Side-chain swaps in a nanobody designed against an actinomycete DUF4334 protein

The target, a DUF4334 domain-containing protein from Actinomycetes, or possibly one domain of it, had the sequence: MCRALDKSGWYGKTFHSTMDAEPLICRAEDGTLFSDVELGGGKATLWNIEFRGEVTATMVYDGRAVFDHFKRLDDNTLMGIMNGRPELVLAGGEFFYFLLERV

The starting nanobody, the binder, had the sequence: QVQLVESGGGLVQAGGSLRLSCAASGYTSSTNYMGWFRQAPGKEREGVAAMKLSDGRQLYADSVKGRFTISRDKGKNTVYLQMDSLKPEDTATYYCAAIEPGGGVSAVSQWGQGTQVTVSS

The two are predicted to dock like this:
Amino acid sequence: MCRALDKSGWYGKTFHSTMDAEPLICRAEDGTLFSDVELGGGKATLWNIEFRGEVTATMVYDGRAVFDHFKRLDDNTLMGIMNGRPELVLAGGEFFYFLLERV
Amino acid sequence: QVQLVESGGGLVQAGGSLRLSCAASGYTSSTNYMGWFRQAPGKEREGVAAMKLSDGRQLYADSVKGRFTISRDKGKNTVYLQMDSLKPEDTATYYCAAIEPGGGVSAVSQWGQGTQVTVSS
Repeated sequence: MCRALDKSGWYGKTFHSTMDAEPLICRAEDGTLFSDVELGGGKATLWNIEFRGEVTATMVYDGRAVFDHFKRLDDNTLMGIMNGRPELVLAGGEFFYFLLERV
Repeated sequence: QVQLVESGGGLVQAGGSLRLSCAASGYTSSTNYMGWFRQAPGKEREGVAAMKLSDGRQLYADSVKGRFTISRDKGKNTVYLQMDSLKPEDTATYYCAAIEPGGGVSAVSQWGQGTQVTVSS
């Protein structure tokens, strides 16, 4: 998954509701945005999940063993940590850290 | 590839202050944020502060808002973290991070080696 993100044109995520989220919005070469359900393994849901002693909103992917833990940095910005099986989520032994800005 | 070197860590009493520096060298034209993260033993690395390089917008975690200030040397790729009113729970290894764009999402592309901050009660 991490290598595919480097080359996938990953743009962001869409949050419609706690039971309806799209983890991989990508930009095609022509500039259009789409939800890449094949790369993302479907859609996602949001739950409150404990990770290392802290409970945060977490995106749970429908078709991959991947969990994105979110922490708020401000009203328009989240920090995310992609968690899951090490072979799926670690690069060089490090978690993948990302920022999401509200558009 | 950007290289990041942190400095300024140390031992300080609660209520005290420290200023961390992060010197960035190498090619940095693709970086859109510079940020500070921290990690205490047994805990997950967490974001502390970040600055958008294009306009200077500052972001802070709620736990440090009002106590920490991120700033930048205008002529250089050096980012600072002024840490005031330090508390024992601020004890951690502090990492500088270069954050690069991916459309509407930005990801850490490079970490520094870390500098230890220890706040004693």

The site centred on the target strand from Phe96 to Glu101 and the loop carrying Trp10 and Tyr11. The binder's CDR3 ran alongside the strand, joined to it by backbone hydrogen bonds, while CDR1 and CDR2 approached target Glu101. Binder framework residues covered neighbouring strands, including target Phe51, Met79 and Ile81. Residues are numbered sequentially along each chain, without an antibody numbering scheme.

All structures and binding outcomes described here came from computation, and none was measured. Each trial was compared with the parent, meaning the best design up to that point.

The first trial put tryptophan in place of binder Lys52, a CDR2 residue that formed a salt bridge with target Glu101. The variant was a poorer predicted binder and could not be placed reliably on the target. Trading a flexible cation for a bulky neutral ring beside a carboxylate probably accounted for the loss.

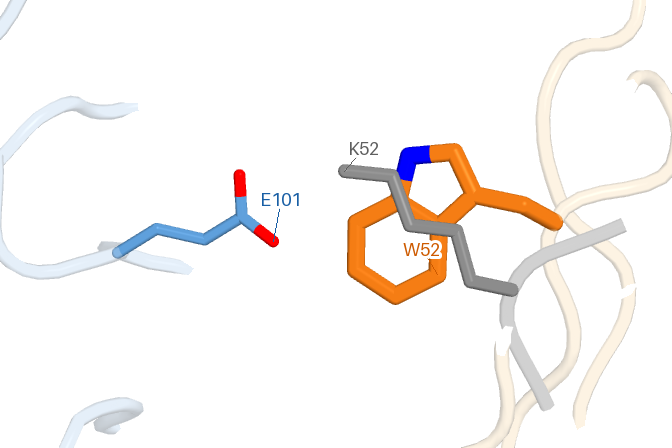
Tryptophan in place of binder Lys52 near target Glu101, with the old side chain in gray, the new one in orange and target residues in blue. In every panel, a dashed line is a polar contact in that particular model; the description keeps to bonds found in a majority of the models.

Trial 2 combined tyrosine in place of binder Leu59, which rested on target Thr77 from CDR2, with serine in place of Gly104, whose CDR3 backbone bonded to target Tyr11. The pair made a poorer predicted binder. Its position on the target was uncertain, leaving no contacts to interpret, and neither swap could be blamed individually.

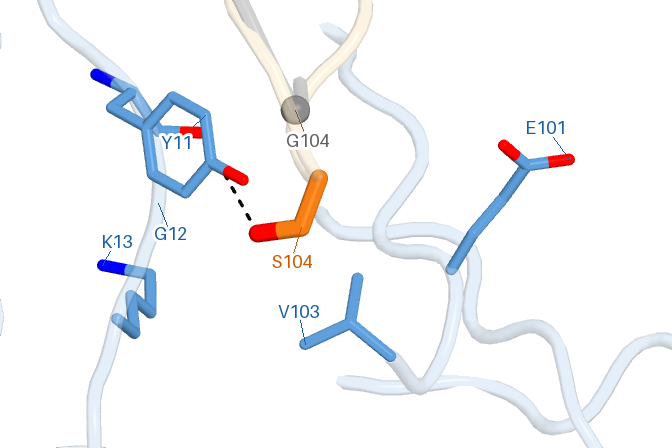
Serine in place of binder Gly104, with target Tyr11, Gly12, Lys13, Glu101 and Val103.

Binder Gly102, in CDR3, only grazed target Trp10 and Tyr11. With methionine in its place, trial 3 gave a better predicted binder, which became the parent. Met102 lay against target Leu5, Asp6 and Phe96, and the backbone of binder Gly104 now bonded to target Trp10, although binder Val105 lost contact with target Tyr11 and Phe98. The long nonpolar side chain presumably covered greasy surface that glycine had left open.

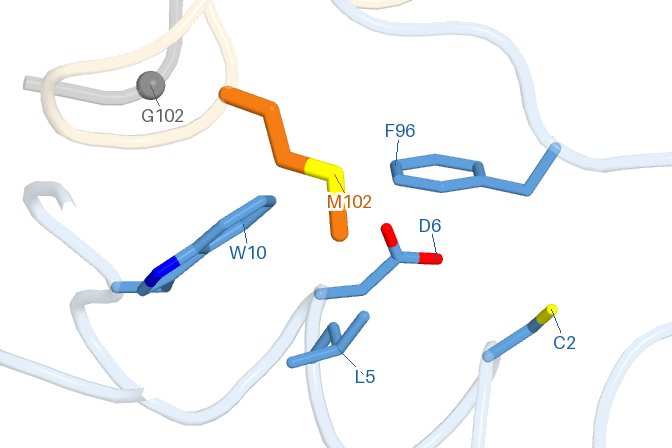
Methionine in place of binder Gly102, with target Cys2, Leu5, Asp6, Trp10 and Phe96.

Trial 4 tested alanine in place of binder Gly104, with its backbone bond to target Trp10. The result was a comparable predicted binder, and the parent was kept. Ala104 touched target Tyr11, and both it and binder Val105 made backbone bonds to that residue. The methyl group evidently fitted, without a net benefit in this setting.

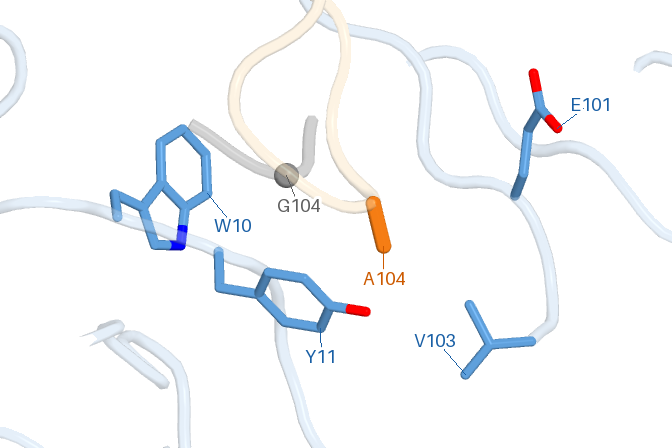
Alanine in place of binder Gly104, with target Trp10, Tyr11, Glu101 and Val103.

In trial 5, asparagine went in place of binder Ser106, a CDR3 residue paired through its backbone with target Leu99. This was neither a better nor a poorer predicted binder, and it was not carried forward. The backbone bond survived, and binder Val105 regained target Tyr11 and Phe98. A main-chain contact could plausibly accommodate either compact polar side chain.

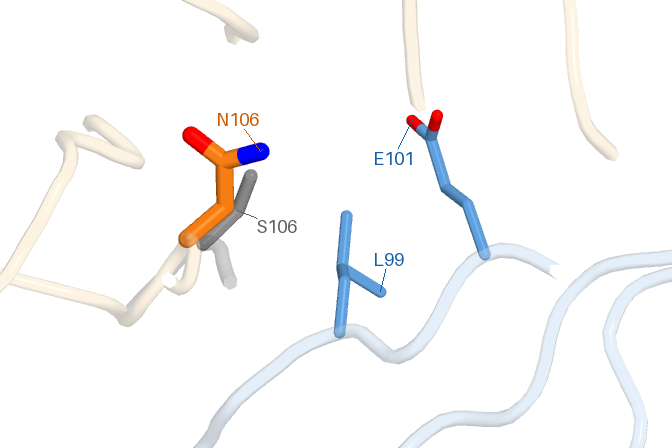
Asparagine in place of binder Ser106, with target Leu99 and Glu101.

Trial 6 made two CDR3 swaps: leucine in place of binder Ile99, which touched target Leu99, and alanine in place of Gly104, still bonded to target Trp10. Together they produced a better predicted binder, and both entered the parent. The leucine kept the isoleucine's contact, while Ala104 kept the backbone bond and met target Tyr11. Binder Lys43 also gained a salt bridge with target Glu54. Because alanine alone had changed little, the differently branched leucine probably contributed, either itself or in concert with the alanine.

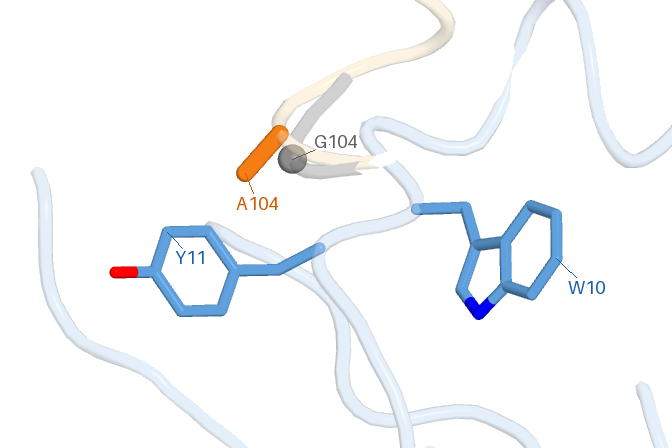
Alanine in place of binder Gly104, with target Trp10 and Tyr11.

Binder Met34, in CDR1, had no lasting contact with the target. Isoleucine in its place, in trial 7, yielded an equivalent predicted binder and was not retained. Ile34 also stayed clear of the target, though binder Glu44 gained a salt bridge with target Arg52. This position usually faces the nanobody core, where a similar hydrophobic residue might be expected to serve.

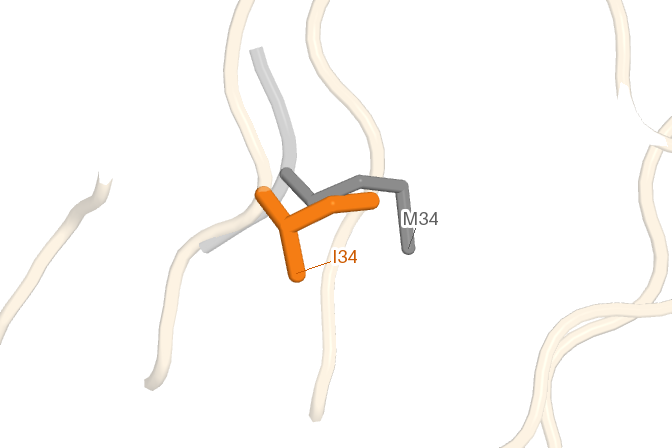
Isoleucine in place of binder Met34, with no target residue near enough to be drawn.

Trial 8 put asparagine in place of binder Tyr33, a CDR1 residue that lay against target Leu99 and hydrogen-bonded to target Glu101. A far better predicted binder resulted and became the parent. Asn33 itself made no steady contact. Elsewhere, binder Glu44 gained a salt bridge with target Arg52 and a hydrogen bond to Tyr97 and moved away from the like-charged Glu54, while binder Lys43 lost its salt bridge. Binder Leu59 settled on target Thr77. Removing the ring may have let the whole nanobody seat more comfortably.

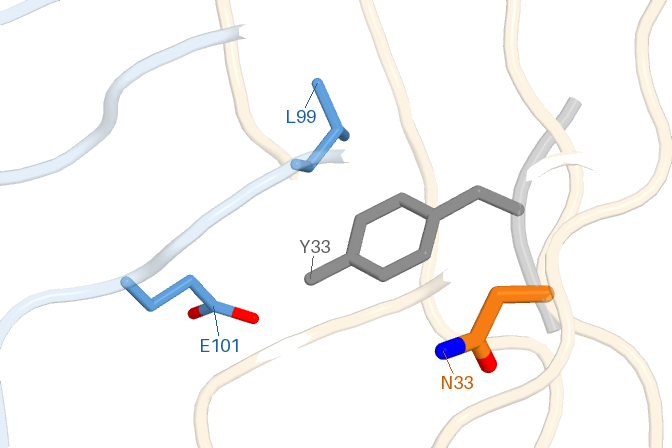
Asparagine in place of binder Tyr33, with target Leu99 and Glu101.

Trial 9 paired leucine in place of binder Gly103, a CDR3 residue that brushed target Tyr11 and Arg27, with lysine in place of Ser106, the backbone partner of target Leu99. The variant was a far poorer predicted binder, with no dependable binding geometry. Either larger side chain might have disturbed the loop, but their effects could not be separated.

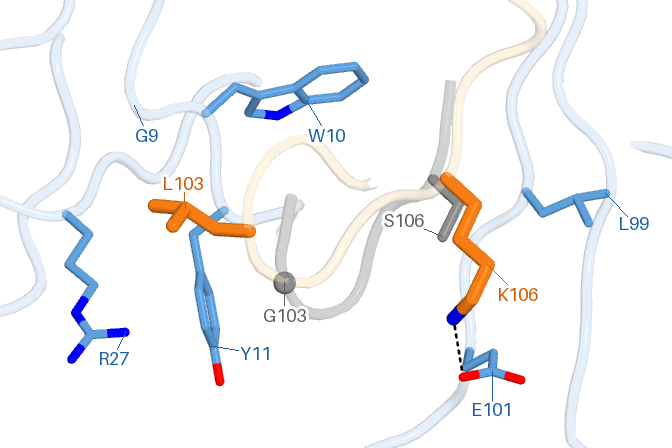
Leucine in place of binder Gly103 and lysine in place of Ser106, with target Gly9, Trp10, Tyr11, Arg27, Leu99 and Glu101.

Trial 10 introduced tryptophan in place of binder Asn33, which stood clear of the target. This gave a far poorer predicted binder. Trp33 reached target Leu99 and binder Arg45 gained a salt bridge with target Glu94, but binder Glu44 lost its bonds to target Arg52 and Tyr97. Both aromatic residues tried here thus touched the target and fared worse than asparagine, suggesting that bulk at this position shifted the framework unfavorably.

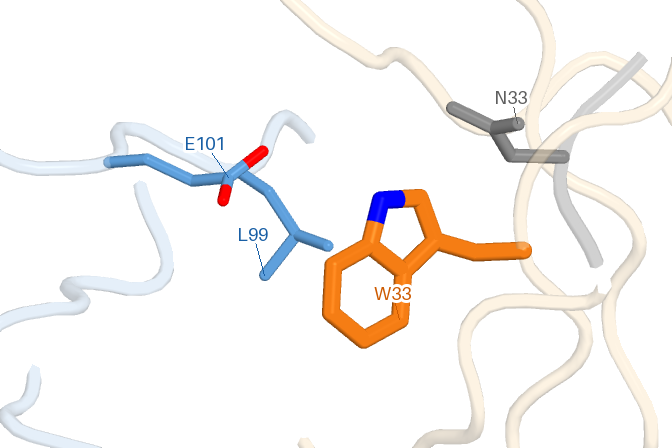
Tryptophan in place of binder Asn33, with target Leu99 and Glu101.

Trial 11 placed asparagine in place of binder Met102, which by then touched target Trp10 and bonded through the backbone to Arg27. It also put tyrosine in place of binder Val105, which sat among target Trp10, Tyr11, Gly12 and Phe98 and paired with the Tyr11 backbone. The combination was a far poorer predicted binder. Asn102 hydrogen-bonded to the backbone of target Lys7 and Trp10. Tyr105 extended to target Lys13 and Leu100 and formed new hydrogen bonds, but lost the Tyr11 pairing. The polar gains may not have repaid the loss of close nonpolar fit, although neither swap was isolated.

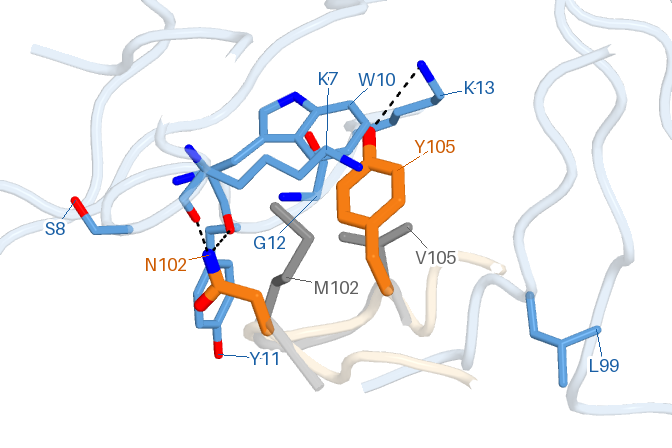
Tyrosine in place of binder Val105 and asparagine in place of Met102, with target Lys7, Ser8, Trp10, Tyr11, Gly12, Lys13 and Leu99.

Trial 12 tested phenylalanine alone in place of binder Val105, in the same hollow beside target Trp10 and Phe98. It was a far poorer predicted binder than the parent. Phe105 kept the backbone bond to target Tyr11 and reached Lys13 and Leu100, but left Trp10. Binder Glu44 lost its hold on target Phe51, Arg52 and Tyr97. The hollow was probably too small to take a ring without displacing the nanobody.

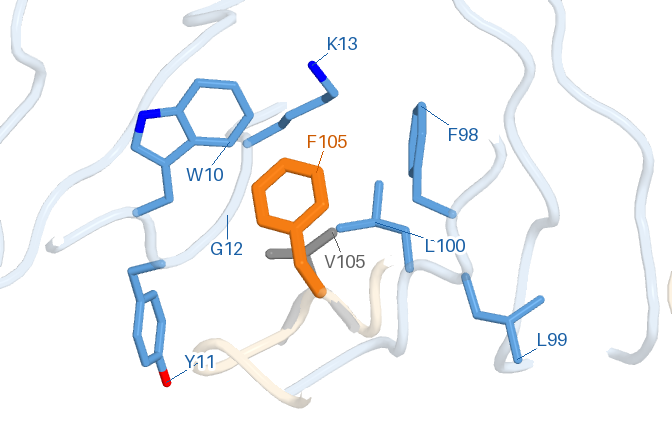
Phenylalanine in place of binder Val105, with target Trp10, Tyr11, Gly12, Lys13, Phe98, Leu99 and Leu100.

Binder Ala104 now touched target Tyr11 and made backbone bonds to Tyr11 and Glu101. Trial 13 restored glycine in its place and gave a far poorer predicted binder. The backbone bonds persisted, but the packing against Tyr11 disappeared, as did the bonds from binder Glu44 to target Arg52 and Tyr97. The methyl group, of little consequence in trial 4, mattered in this parent, perhaps by both filling space and stiffening the loop.

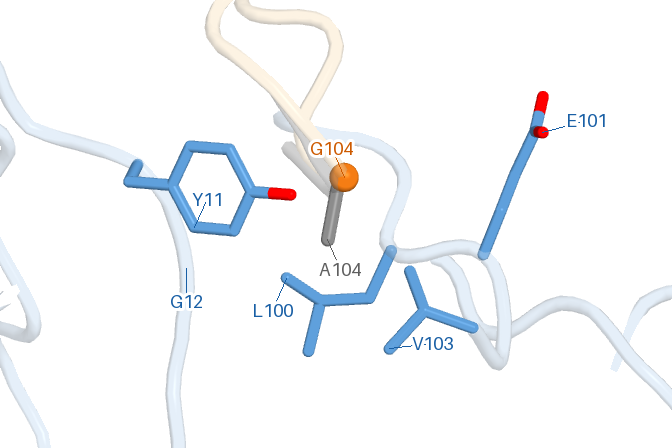
Glycine in place of binder Ala104, with target Tyr11, Gly12, Leu100, Glu101 and Val103.

Trial 14 put asparagine in place of binder Arg57, which formed a salt bridge from CDR2 to target Glu101. The variant was about as good a predicted binder as the parent, which was kept. Asn57 made no persistent contact, and binder Glu44 again lost its bonds to target Arg52 and Tyr97. The Arg57 bridge therefore appeared dispensable, and the Glu44 contacts alone could not explain the outcomes of these trials.

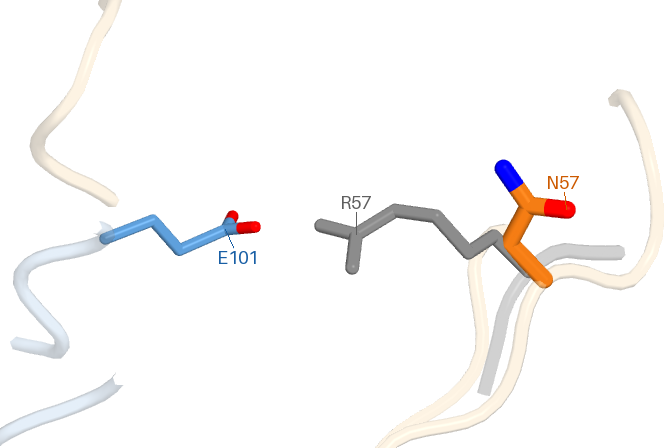
Asparagine in place of binder Arg57, with target Glu101.

For trial 15, the swap was phenylalanine in place of binder Leu59, which rested on target Thr77. A poorer predicted binder emerged. The ring only skimmed target Asp74, Thr77 and Glu101, and binder Ala61 lost contact with target Leu73. A flat aromatic group seemed to fit this largely polar patch less well than leucine, consistent with the tyrosine-containing variant of trial 2.

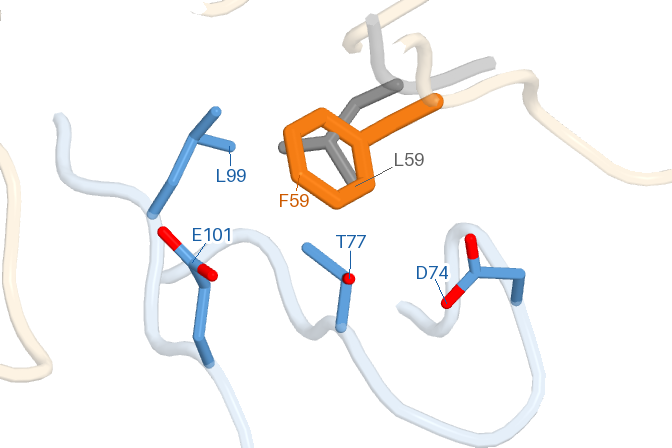
Phenylalanine in place of binder Leu59, with target Asp74, Thr77, Leu99 and Glu101.

Trial 16 tried leucine in place of binder Ser106, whose backbone paired with target Leu99. This made a poorer predicted binder. Leu106 kept the bond and added side-chain contact with that residue, but binder Leu99, Leu59 and Ala104 lost their packing against target Leu99, Thr77 and Tyr11, respectively. Unlike the polar asparagine, leucine may have competed for surface that a neighbour already covered.

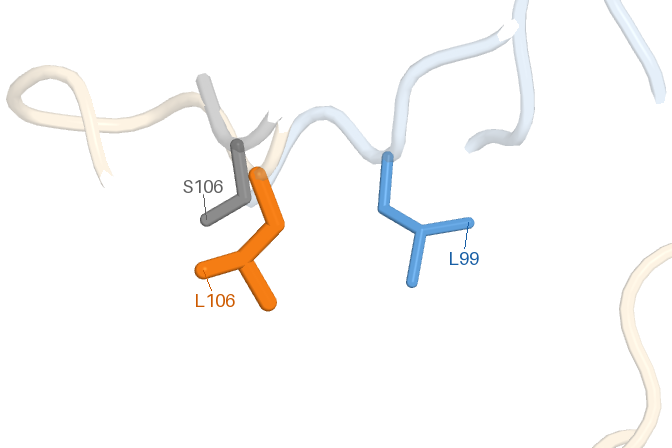
Leucine in place of binder Ser106, with target Leu99.

In trial 17, phenylalanine went in place of binder Leu99, which faced the target's own Leu99. The swap gave a far poorer predicted binder. Phe99 kept that contact and added target Met79, but binder Glu44 lost target Ile81 and Tyr97, and binder Glu46 approached the like-charged target Glu54. The ring probably acted as a wedge where isoleucine and leucine had fitted.

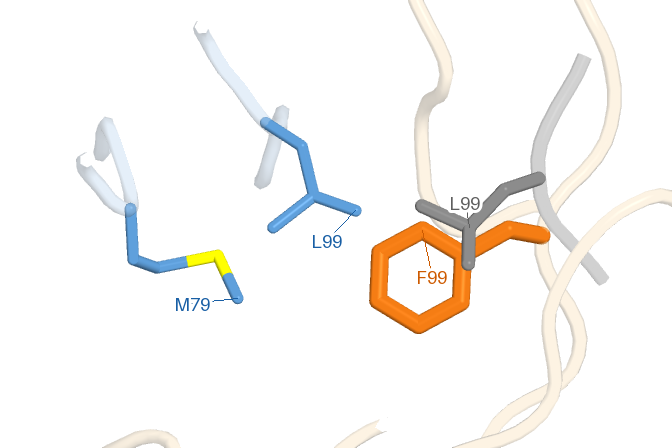
Phenylalanine in place of binder Leu99, with target Met79 and Leu99.

Trial 18 combined threonine in place of binder Gly103, lightly touching target Tyr11 and Arg27, with arginine in place of Ala107, which met target Phe96 from CDR3. The outcome was a far poorer predicted binder. Thr103 touched target Tyr11 and bonded to its backbone, and Arg107 added a salt bridge with target Asp6 while retaining Phe96. Binder Val105 lost target Gly12, but the contacts did not explain so large a decline, and neither swap was tested alone.

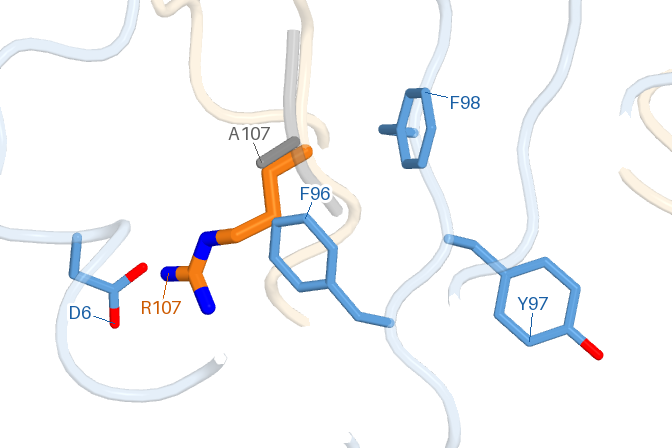
Arginine in place of binder Ala107, with target Asp6, Phe96, Tyr97 and Phe98.

Trial 19 put methionine in place of binder Ala104, which touched target Tyr11 and bonded to the backbones of Tyr11 and Glu101. The variant proved a far poorer predicted binder. Met104 kept those contacts and reached target Val103, but binder Val105 lost its packing on target Tyr11, and binder Ala61 left target Leu73. With glycine also disfavored in this parent, the space seemed suited to about a methyl group.

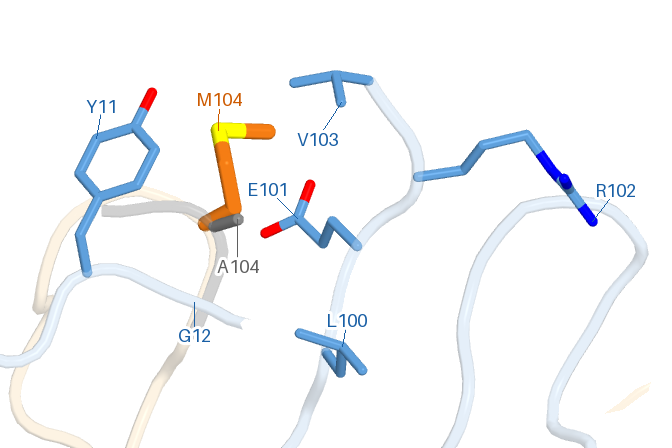
Methionine in place of binder Ala104, with target Tyr11, Gly12, Leu100, Glu101, Arg102 and Val103.

The best design overall was the parent from trial 8, which carried Asn33, Leu99, Met102 and Ala104. It was a far better predicted binder than the starting nanobody, and its interface was modelled with confidence. Its sequence was: QVQLVESGGGLVQAGGSLRLSCAASGYTSSTNNMGWFRQAPGKEREGVAAMKLSDGRQLYADSVKGRFTISRDKGKNTVYLQMDSLKPEDTATYYCAALEPMGAVSAVSQWGQGTQVTVSS

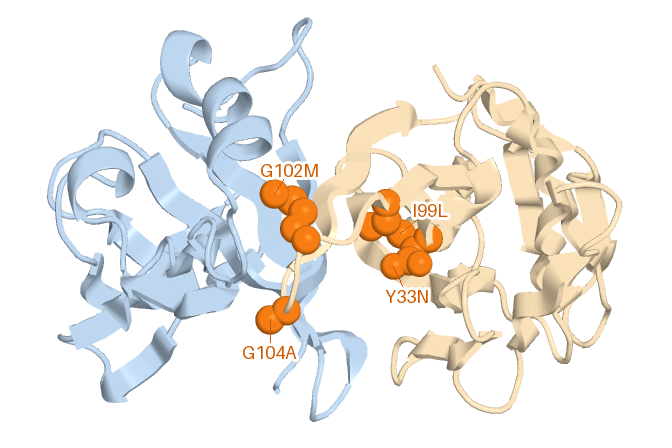
The final complex, with the target in pale blue, the binder in pale orange and side chains that differ from the start as orange spheres.

Against this target, the predictions favored a CDR3 whose backbone, at binder positions 104 to 106 and 108, paired with target Tyr11, Glu101, Leu99 and Tyr97. Its side chains did best when nonpolar and closely sized: leucine at 99 against target Leu99, methionine at 102 near Trp10, alanine at 104 against Tyr11, and valine at 105 beside Trp10 and Phe98. A compact polar residue suited position 106. Gly103 and Ala107 were changed only in paired swaps, none of which helped.

Outside CDR3, the predictions favored a small residue such as asparagine at binder position 33 and leucine at 59 against target Thr77. The positive charge appeared optional at 57, whereas Lys52 was better kept than exchanged for tryptophan. Binder Phe37, Glu44, Arg45, Ala61, Asp62 and Trp111 completed the interface, chiefly on target Met79, Arg52, Tyr97, Leu73 and Arg72, but were never varied. The changes to avoid were aromatic rings at binder positions 33, 52, 59, 99 and 105 and larger nonpolar residues at 104 and 106, since added local contacts often came at the expense of the fit elsewhere.